Target, a tetratricopeptide repeat protein from Cyanophyceae: MYNDRGLAQFNLQNYEGAIADFSLAIRLNANDARAYYNRGCACQKHGDEHNAIHDFTQSLRLNPVNVAAYVNRGLARYQLGYQQAAIADLQQAAQGYLHQGETAACHKLLKLLQIQRDTTEWQIASIDA

Starting nanobody (VHH): QVQLQESGGGLVQPGGSLRLSCAASGSISDDDDAGWYRQAPGKQREPVAISEAGGETNYAEPVKGRFTISRDNAQNKVYLQMNSLKPEDTAVYYCWLLLYSRRKKSWGQGTQVTVSS

Computed backbone of the complex, before any changes:
């Protein structure tokens, strides 16, 4: 299965190989929100923030409740200098955590939002296995 | 390979307006991202505006409210309307296009914008 092979490549830090495998998964099933999300994560690690944003946006169209996709798209937007768009994504992620009952995660993200207004360095959220 | 050519740059007074145009040699679709970066002398190239696939537009903080990105996919063009120009906007402006099918950005040659009295 191309998703499983892509995850293995990602864990080996072969982000080009991971992107290729997730792309094959998407060609076989264009409605696979998870494959778009995973390709977005691989793109971010590879330094392709614009491709990452595109993939997270498609993942969110297919699965609007994927809080991690909002987090990672926000981080990619911030990395590119689109601060207002990044803040909007991270606020959406915080609301998503609240709706899921993840109050501790929400508070952690809101603290990160406060810190990120004063820094330019963020960390990418975990890939979805 | 898509080629991009910017036009519309020039010398303008503070508070003035310019409209940059970017012509693409190939087709642009709703699945593609397009945008503008700029580079001032001695500085790194920085983002200005993006028109994302699906229609969302986003702006860097220094230009928000003053600049508007648009595109005309039928004409294979991307535009940047720049209002209320400041000396700090002086830079070479680069158009870029990310064809989603190729997943690599293409860059234009750049057009100089100089805001000076």
């Amino acid at each position: 299965m191309y998703n499983d092979r892509g995850l293995a490549q990602f864990n080996l830090q072969n982000y080009e190989g991971a992107i290729a495998d997730f792309s094959l998964a998407i060609r076989l099933n264009a409605n696979d929100a998870r494959a778009y999300y995973n390709r977005g994560c691989a793109c971010q690690k590879h330094g392709d923030e614009h491709n990452a944003i595109h993939d997270f946006t498609q993942s969110l169209r297919l699965n609007p409740v994927n809080v991690a996709a909002y987090v990672n798209r926000g981080l990619a937007r911030y990395q590119l200098g689109y601060q207002q768009a990044a803040i909007a994504d991270l606020q959406q992620a915080a609301q998503g955590y609240l709706h899921q009952g993840e109050t501790a995660a929400c508070h952690k993200l809101l603290k990160l939002l406060q810190i990120q207004r004063d820094t330019t360095e963020w960390q990418i959220a975990s890939i979805d296995a | 390979q898509v080629q991009l050519q910017e036009s519309g740059g020039g010398l303008v007074q503070p508070g003035g307006s310019l409209r940059l145009s970017c012509a693409a040699s190939g087709s642009i679709s709703d699945d593609d991202d397009a945008g503008w970066y700029r580079q001032a002398p001695g500085k790194q190239r920085e983002p200005v505006a993006i028109s994302e696939a699906g229609g969302e537009t986003n702006y860097a903080e220094p230009v928000k409210g003053r600049f508007t990105i648009s595109r005309d996919n039928a004409q294979n063009k991307v535009y940047l309307q720049m209002n209320s120009l400041k000396p700090e906007d002086t830079a070479v402006y680069y158009c870029w296009l990310l064809l989603y099918s190729r997943r690599k950005k293409s860059w234009g040659q750049g057009t100089q914008v100089t805001v000076s009295s």

The site is mostly helical. The binder's CDR1 and CDR3 face target R39, H50, N51, H54 and D55, while CDR2 and nearby framework residues reach across to target R77, Y82, Q84 and A85. Numbering is sequential along each chain and follows no antibody scheme. All structures and binding effects described here are computed, not measured.

## Round 1: D33H, E52L

The starting design is the first baseline. With D33H in CDR1 and E52L in CDR2, predicted affinity decreases sharply. Binder D33 only grazes target H50 and H54, but E52 forms a salt bridge with target R77 that leucine cannot make. The variant has no reliable pose, so neither substitution can be singled out.

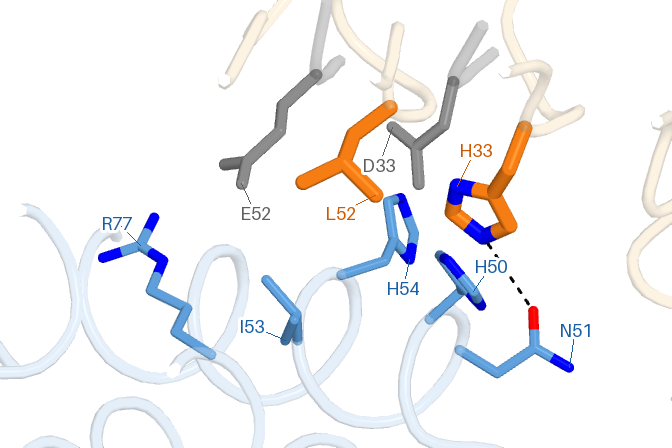
D33H and E52L near target H50, H54 and R77, with old side chains gray, new ones orange and target residues blue. Dashes in these pictures mark polar contacts in a single prediction; the text goes by what most predictions agree on, which may be fewer bonds.

## Round 2: L98Y, Y100F

Both substitutions lie in CDR3, and together they bring a large decrease in predicted affinity. Binder L98 rests against target H50 and N51, while Y100 lies on target H54 and hydrogen-bonds to R39 and D55. Added bulk at 98 or the missing hydroxyl at 100 could matter, but the modelled complex is too uncertain to tell.

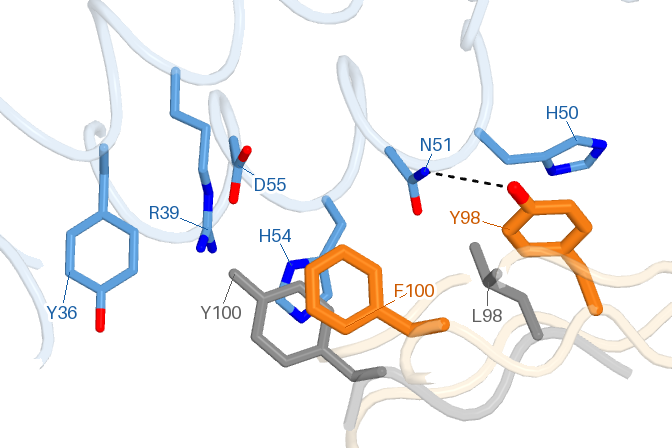
L98Y and Y100F with target R39, H50, N51, H54 and D55.

## Round 3: D31N, N58F, W96S, L98Q

These substitutions span all three CDRs, and predicted affinity decreases steeply. In the baseline, the binder's D31 backbone hydrogen-bonds to target H54, N58 touches target Y82 and A85, and W96 and L98 cover target H50. Serine and glutamine would thin that nonpolar cover, though no trustworthy pose is available to confirm this.

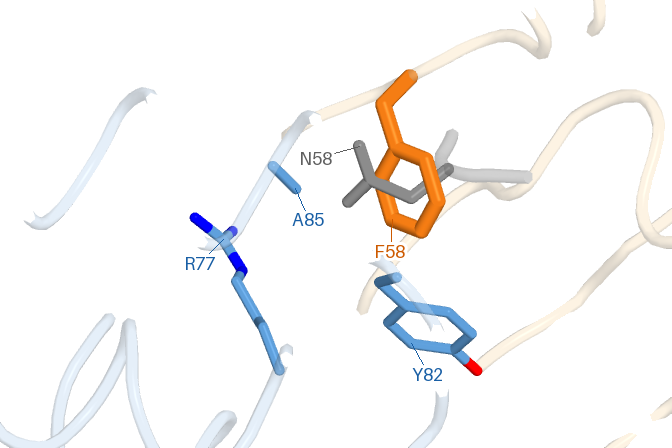
N58F beside target R77, Y82 and A85.

## Round 4: Y59M, W96Y

Predicted affinity decreases with Y59M in CDR2 and W96Y in CDR3. Binder position 59 hardly reaches target Y82 with either side chain. Binder Y96 keeps the contact with target H50 and adds a hydrogen bond to it, and K105 gains a salt bridge to target D48. These gains leave the decrease unexplained.

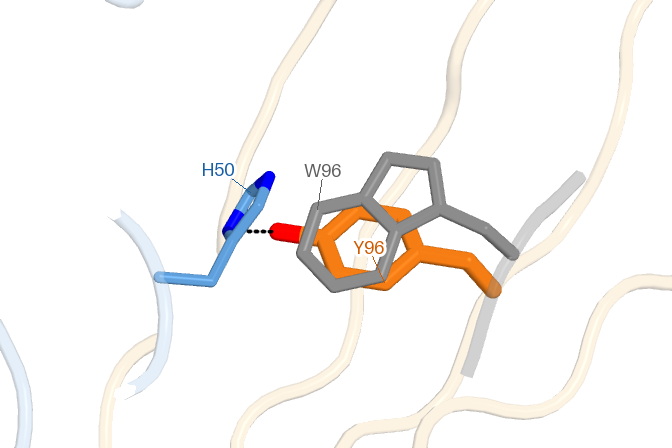
W96Y next to target H50.

## Round 5: D31L, Y100F, R102S, K105P

Combining D31L in CDR1 with these CDR3 substitutions decreases predicted affinity greatly. Binder R102 has no stable partner and K105 only brushes target H50, but proline could distort the loop. Y100F again removes the hydroxyl, and D31L alters a residue whose backbone bonds to target H54. The variant cannot be placed with confidence, so the cause stays open.

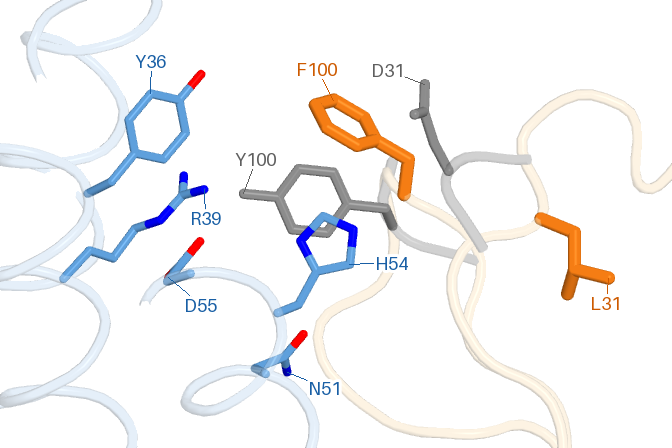
D31L and Y100F laid onto the baseline pose, with target R39, H54 and D55.

## Round 6: D33L, N58D, Y100F, K105I

All three CDRs change, and the result is a large decrease in predicted affinity. Binder D33 and K105 sit at the fringe of target H50, N58 meets target Y82 and A85, and Y100 bonds to target R39 and D55. No dependable pose shows what replaces these contacts. Every Y100F variant so far fares badly, but none isolates that substitution.

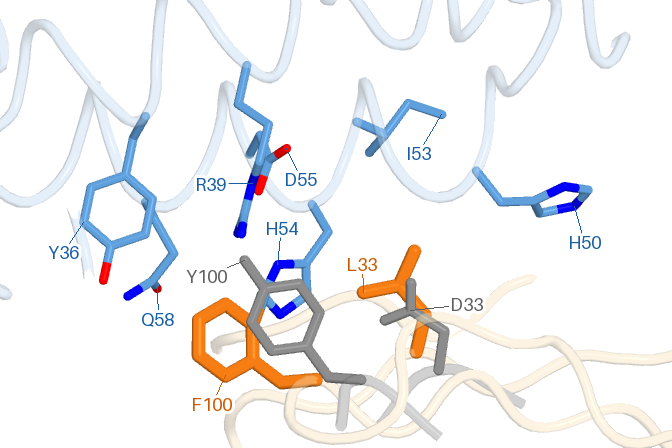
D33L and Y100F with target R39, H50, I53, H54 and D55.

## Round 7: I50M, A53L

With this CDR2 pair, predicted affinity increases. Binder M50 keeps the contact with target Y82 and also reaches target H50. Where alanine touches only target H54, binder L53 extends along the helix to target T57 and Q58. The broader packing plausibly outweighs the loss of the hydrogen bonds from binder Y100 to target R39 and D55. Both substitutions enter the baseline.

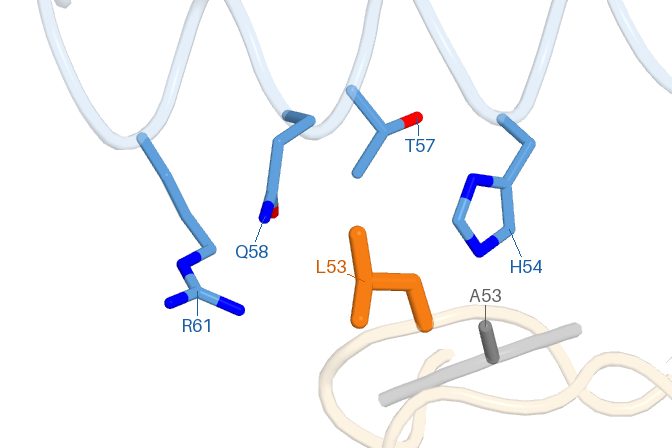
A53L with target H54, T57, Q58 and R61.

## Round 8: L98H, Y100I, R103G, K105M

Predicted affinity decreases sharply when CDR3 takes these substitutions. In the baseline, binder L98 and K105 lean on target H50, and Y100 touches target H54 and now hydrogen-bonds to Y36. Binder R103 contacts target N51 and forms a salt bridge with D55. Glycine forfeits that bridge and may loosen the loop, but the new pose is too uncertain to assign a cause.

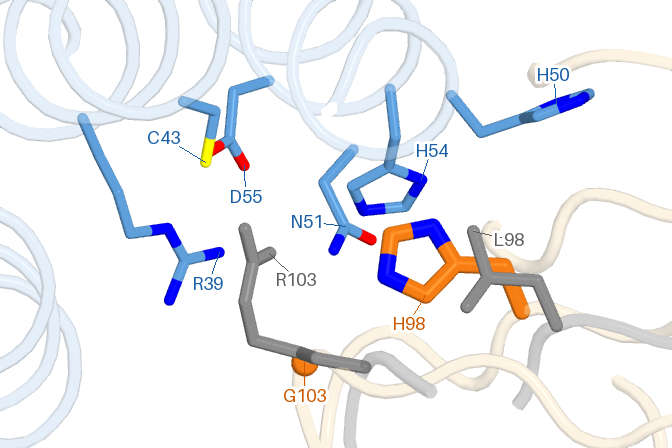
L98H and R103G with target R39, H50, N51 and D55.

## Round 9: D33M, S101E

D33M in CDR1 and S101E in CDR3 increase predicted affinity. Binder M33 settles against target H54, which aspartate only skims, while position 101 has no lasting contact before or after. Methionine packing is the likelier explanation, although it is not tested alone. Binder Y37 loses a hydrogen bond to target H50, and M50 loses its contact there. Both substitutions carry forward.

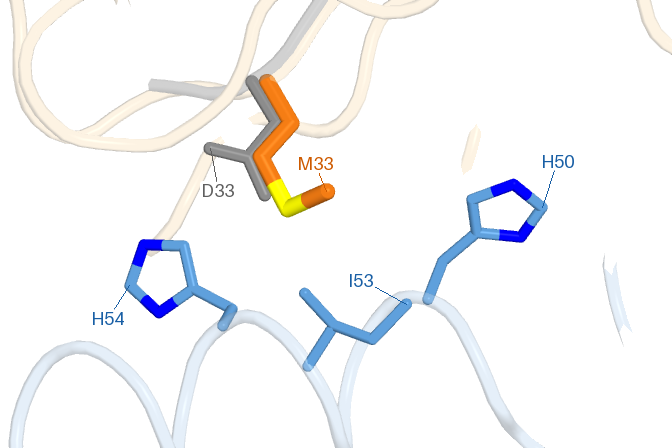
D33M beside target H50, I53 and H54.

## Round 10: E52V, N58D, Y100P, R102T

Predicted affinity increases with these changes to CDR2 and CDR3. Binder V52 gives up glutamate's salt bridge to target R77 and packs against target I53 and T57. Binder D58 takes over the bridge, keeps the contact with target A85 and adds Y82. Binder P100 still touches target H54, and position 102 remains without a partner.

Elsewhere, binder D31 pairs with target R61, E56 pairs with target R73, and M33 reaches target I53. Moving the acid from 52 to 58 seems to free 52 for nonpolar packing while keeping the arginine paired, though no substitution is isolated. All four join the baseline.

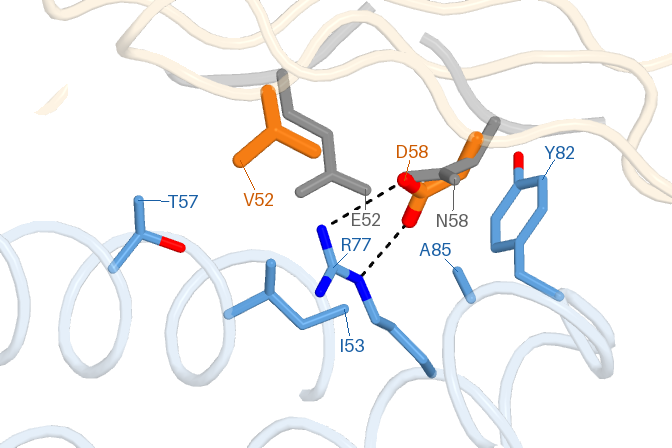
E52V and N58D with target I53, T57, R77, Y82 and A85.

## Round 11: D58G, P100R

A large decrease in predicted affinity follows D58G in CDR2 and P100R in CDR3. Binder G58 loses the bridge to target R77 and the contact with A85, and scarcely meets Y82. Binder V52 also comes away from target I53 and T57. Binder R100 still touches target H54, so the visible losses point toward CDR2.

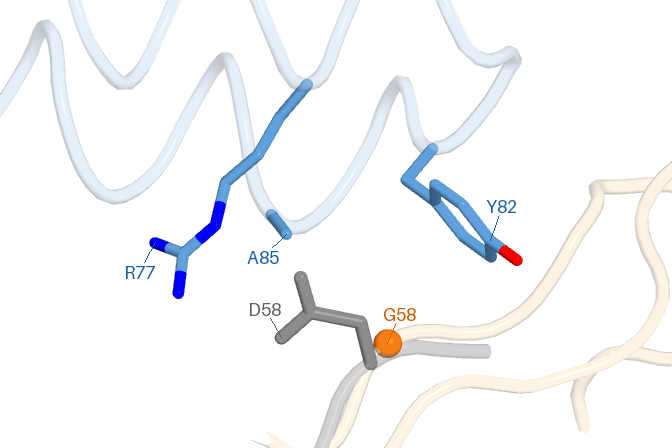
D58G near target R77, Y82 and A85.

## Round 12: G54P, D58A

This CDR2 pair decreases predicted affinity. Binder A58 retains target Y82 but loses R77 and A85, and P54 lacks glycine's faint contact with target R61. Binder D31 trades its salt bridge for hydrogen bonds to target H54 and Q58, and E56 gains target T57, while binder M33 and L53 each lose some packing. The result again suggests that the acid at 58 matters, though proline may also reshape the loop.

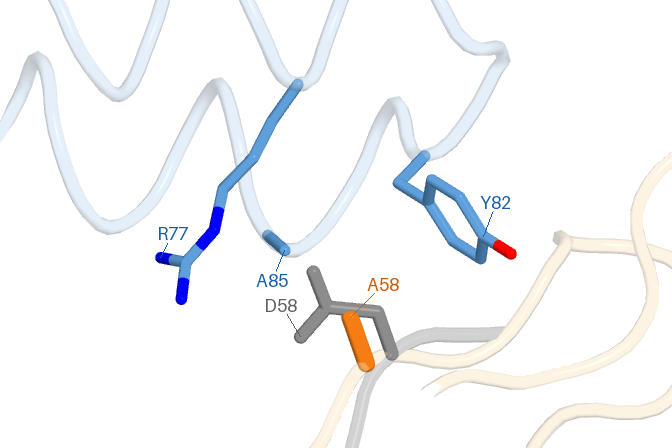
D58A with target R77, Y82 and A85.

## Round 13: E56R, Y59L

With E56R and Y59L in CDR2, predicted affinity decreases. Binder E56 forms salt bridges with target R73 and R77, whereas R56 puts a positive charge beside them. Binder position 59 stays at the margin of target Y82, making the charge reversal the probable cause.

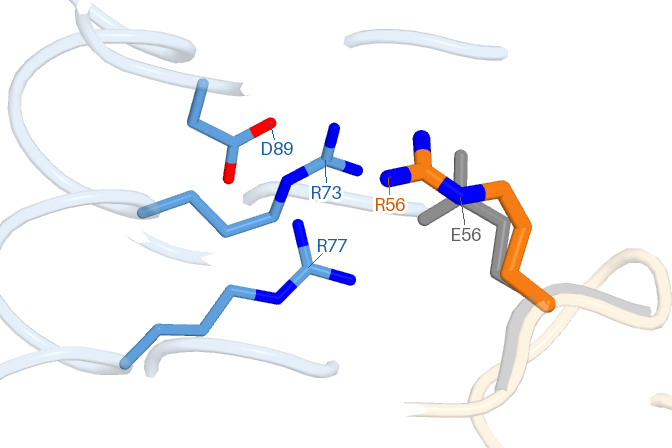
E56R with target R73, R77 and D89.

## Round 14: M33H, K105S

Predicted affinity decreases steeply with M33H in CDR1 and K105S in CDR3. Binder H33 keeps target I53 and H54 but loses H50, and S105 lacks lysine's packing and hydrogen bond to target H50. Binder V52 also slips from target I53. Reduced cover of target H50 may explain the result, even though binder Y37 regains its hydrogen bond there.

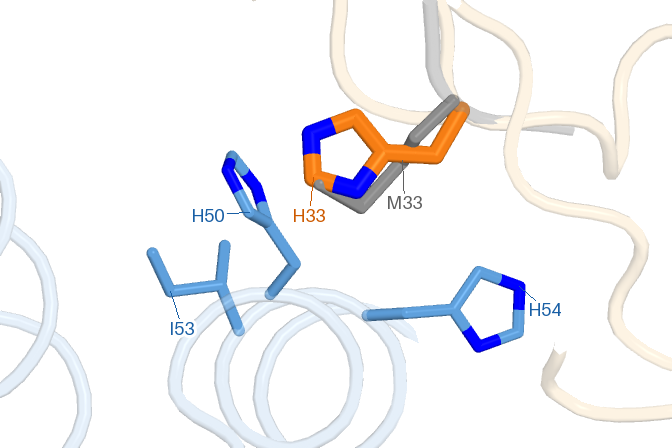
M33H beside target H50, I53 and H54.

## Round 15: M33L, V52E, D58N, K105I

Two CDR2 reversions accompany M33L in CDR1 and K105I in CDR3, and predicted affinity decreases. The bridge to target R77 returns from binder 58 to E52, which lacks valine's packing against target I53 and T57. Binder L33 touches only target H54, and I105 meets target H50 without a hydrogen bond.

Salt bridges to target R73 and D55 also disappear, as does the backbone bond from binder D31. New hydrogen bonds from binder Y37 to target H50 and from the binder's A49 backbone to target Y82 apparently do not compensate.

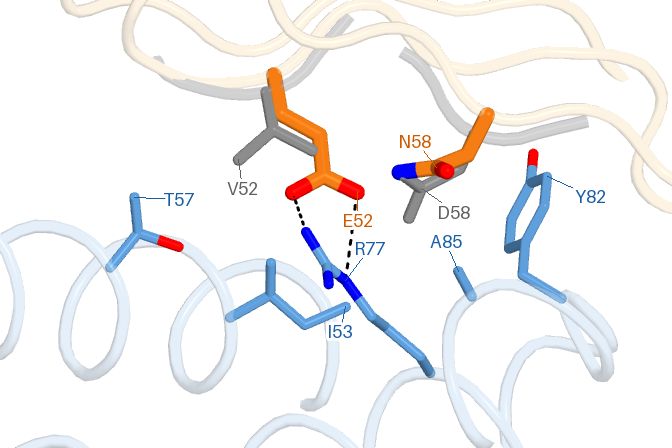
V52E and D58N with target I53, T57, R77, Y82 and A85.

## Final design

The best design comes from round 10 and carries D33M, I50M, E52V, A53L, N58D, Y100P, S101E and R102T. Its predicted affinity is far higher than that of the start, and its interface is modelled with confidence.

Final sequence: QVQLQESGGGLVQPGGSLRLSCAASGSISDDDMAGWYRQAPGKQREPVAMSVLGGETDYAEPVKGRFTISRDNAQNKVYLQMNSLKPEDTAVYYCWLLLPETRKKSWGQGTQVTVSS

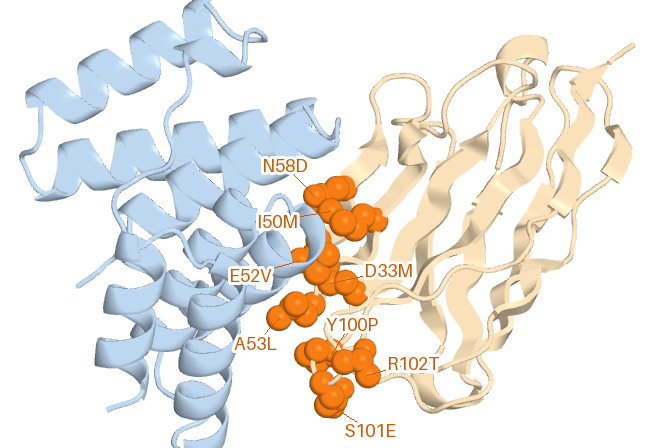
The whole final complex, with the target pale blue, the binder pale orange and side chains that differ from the start as orange spheres.

## What the target favors

The predictions favor nonpolar side chains against the target helix bearing H50, I53, H54 and T57. Binder M33, V52 and L53 supply them, with W96 and L98 around target H50 and K105 adding a hydrogen bond there. Binder P47 and M50 cover target Y82. Binder position 100 touches target H54 but need not be aromatic.

Around this patch, the predictions favor complementary charges: acids at binder 56 and 58 for the target's R73 and R77 pair, D31 for target R61, and R103 for target D55. The binder's framework E61 and K64 hydrogen-bond to target Q84.

The changes to avoid in the binder are a positive charge at 56, loss of the acid at 58 once 52 is nonpolar, histidine at 33, and smaller side chains at 96 or 105. Each of these preferences is inferred from substitutions made in combination.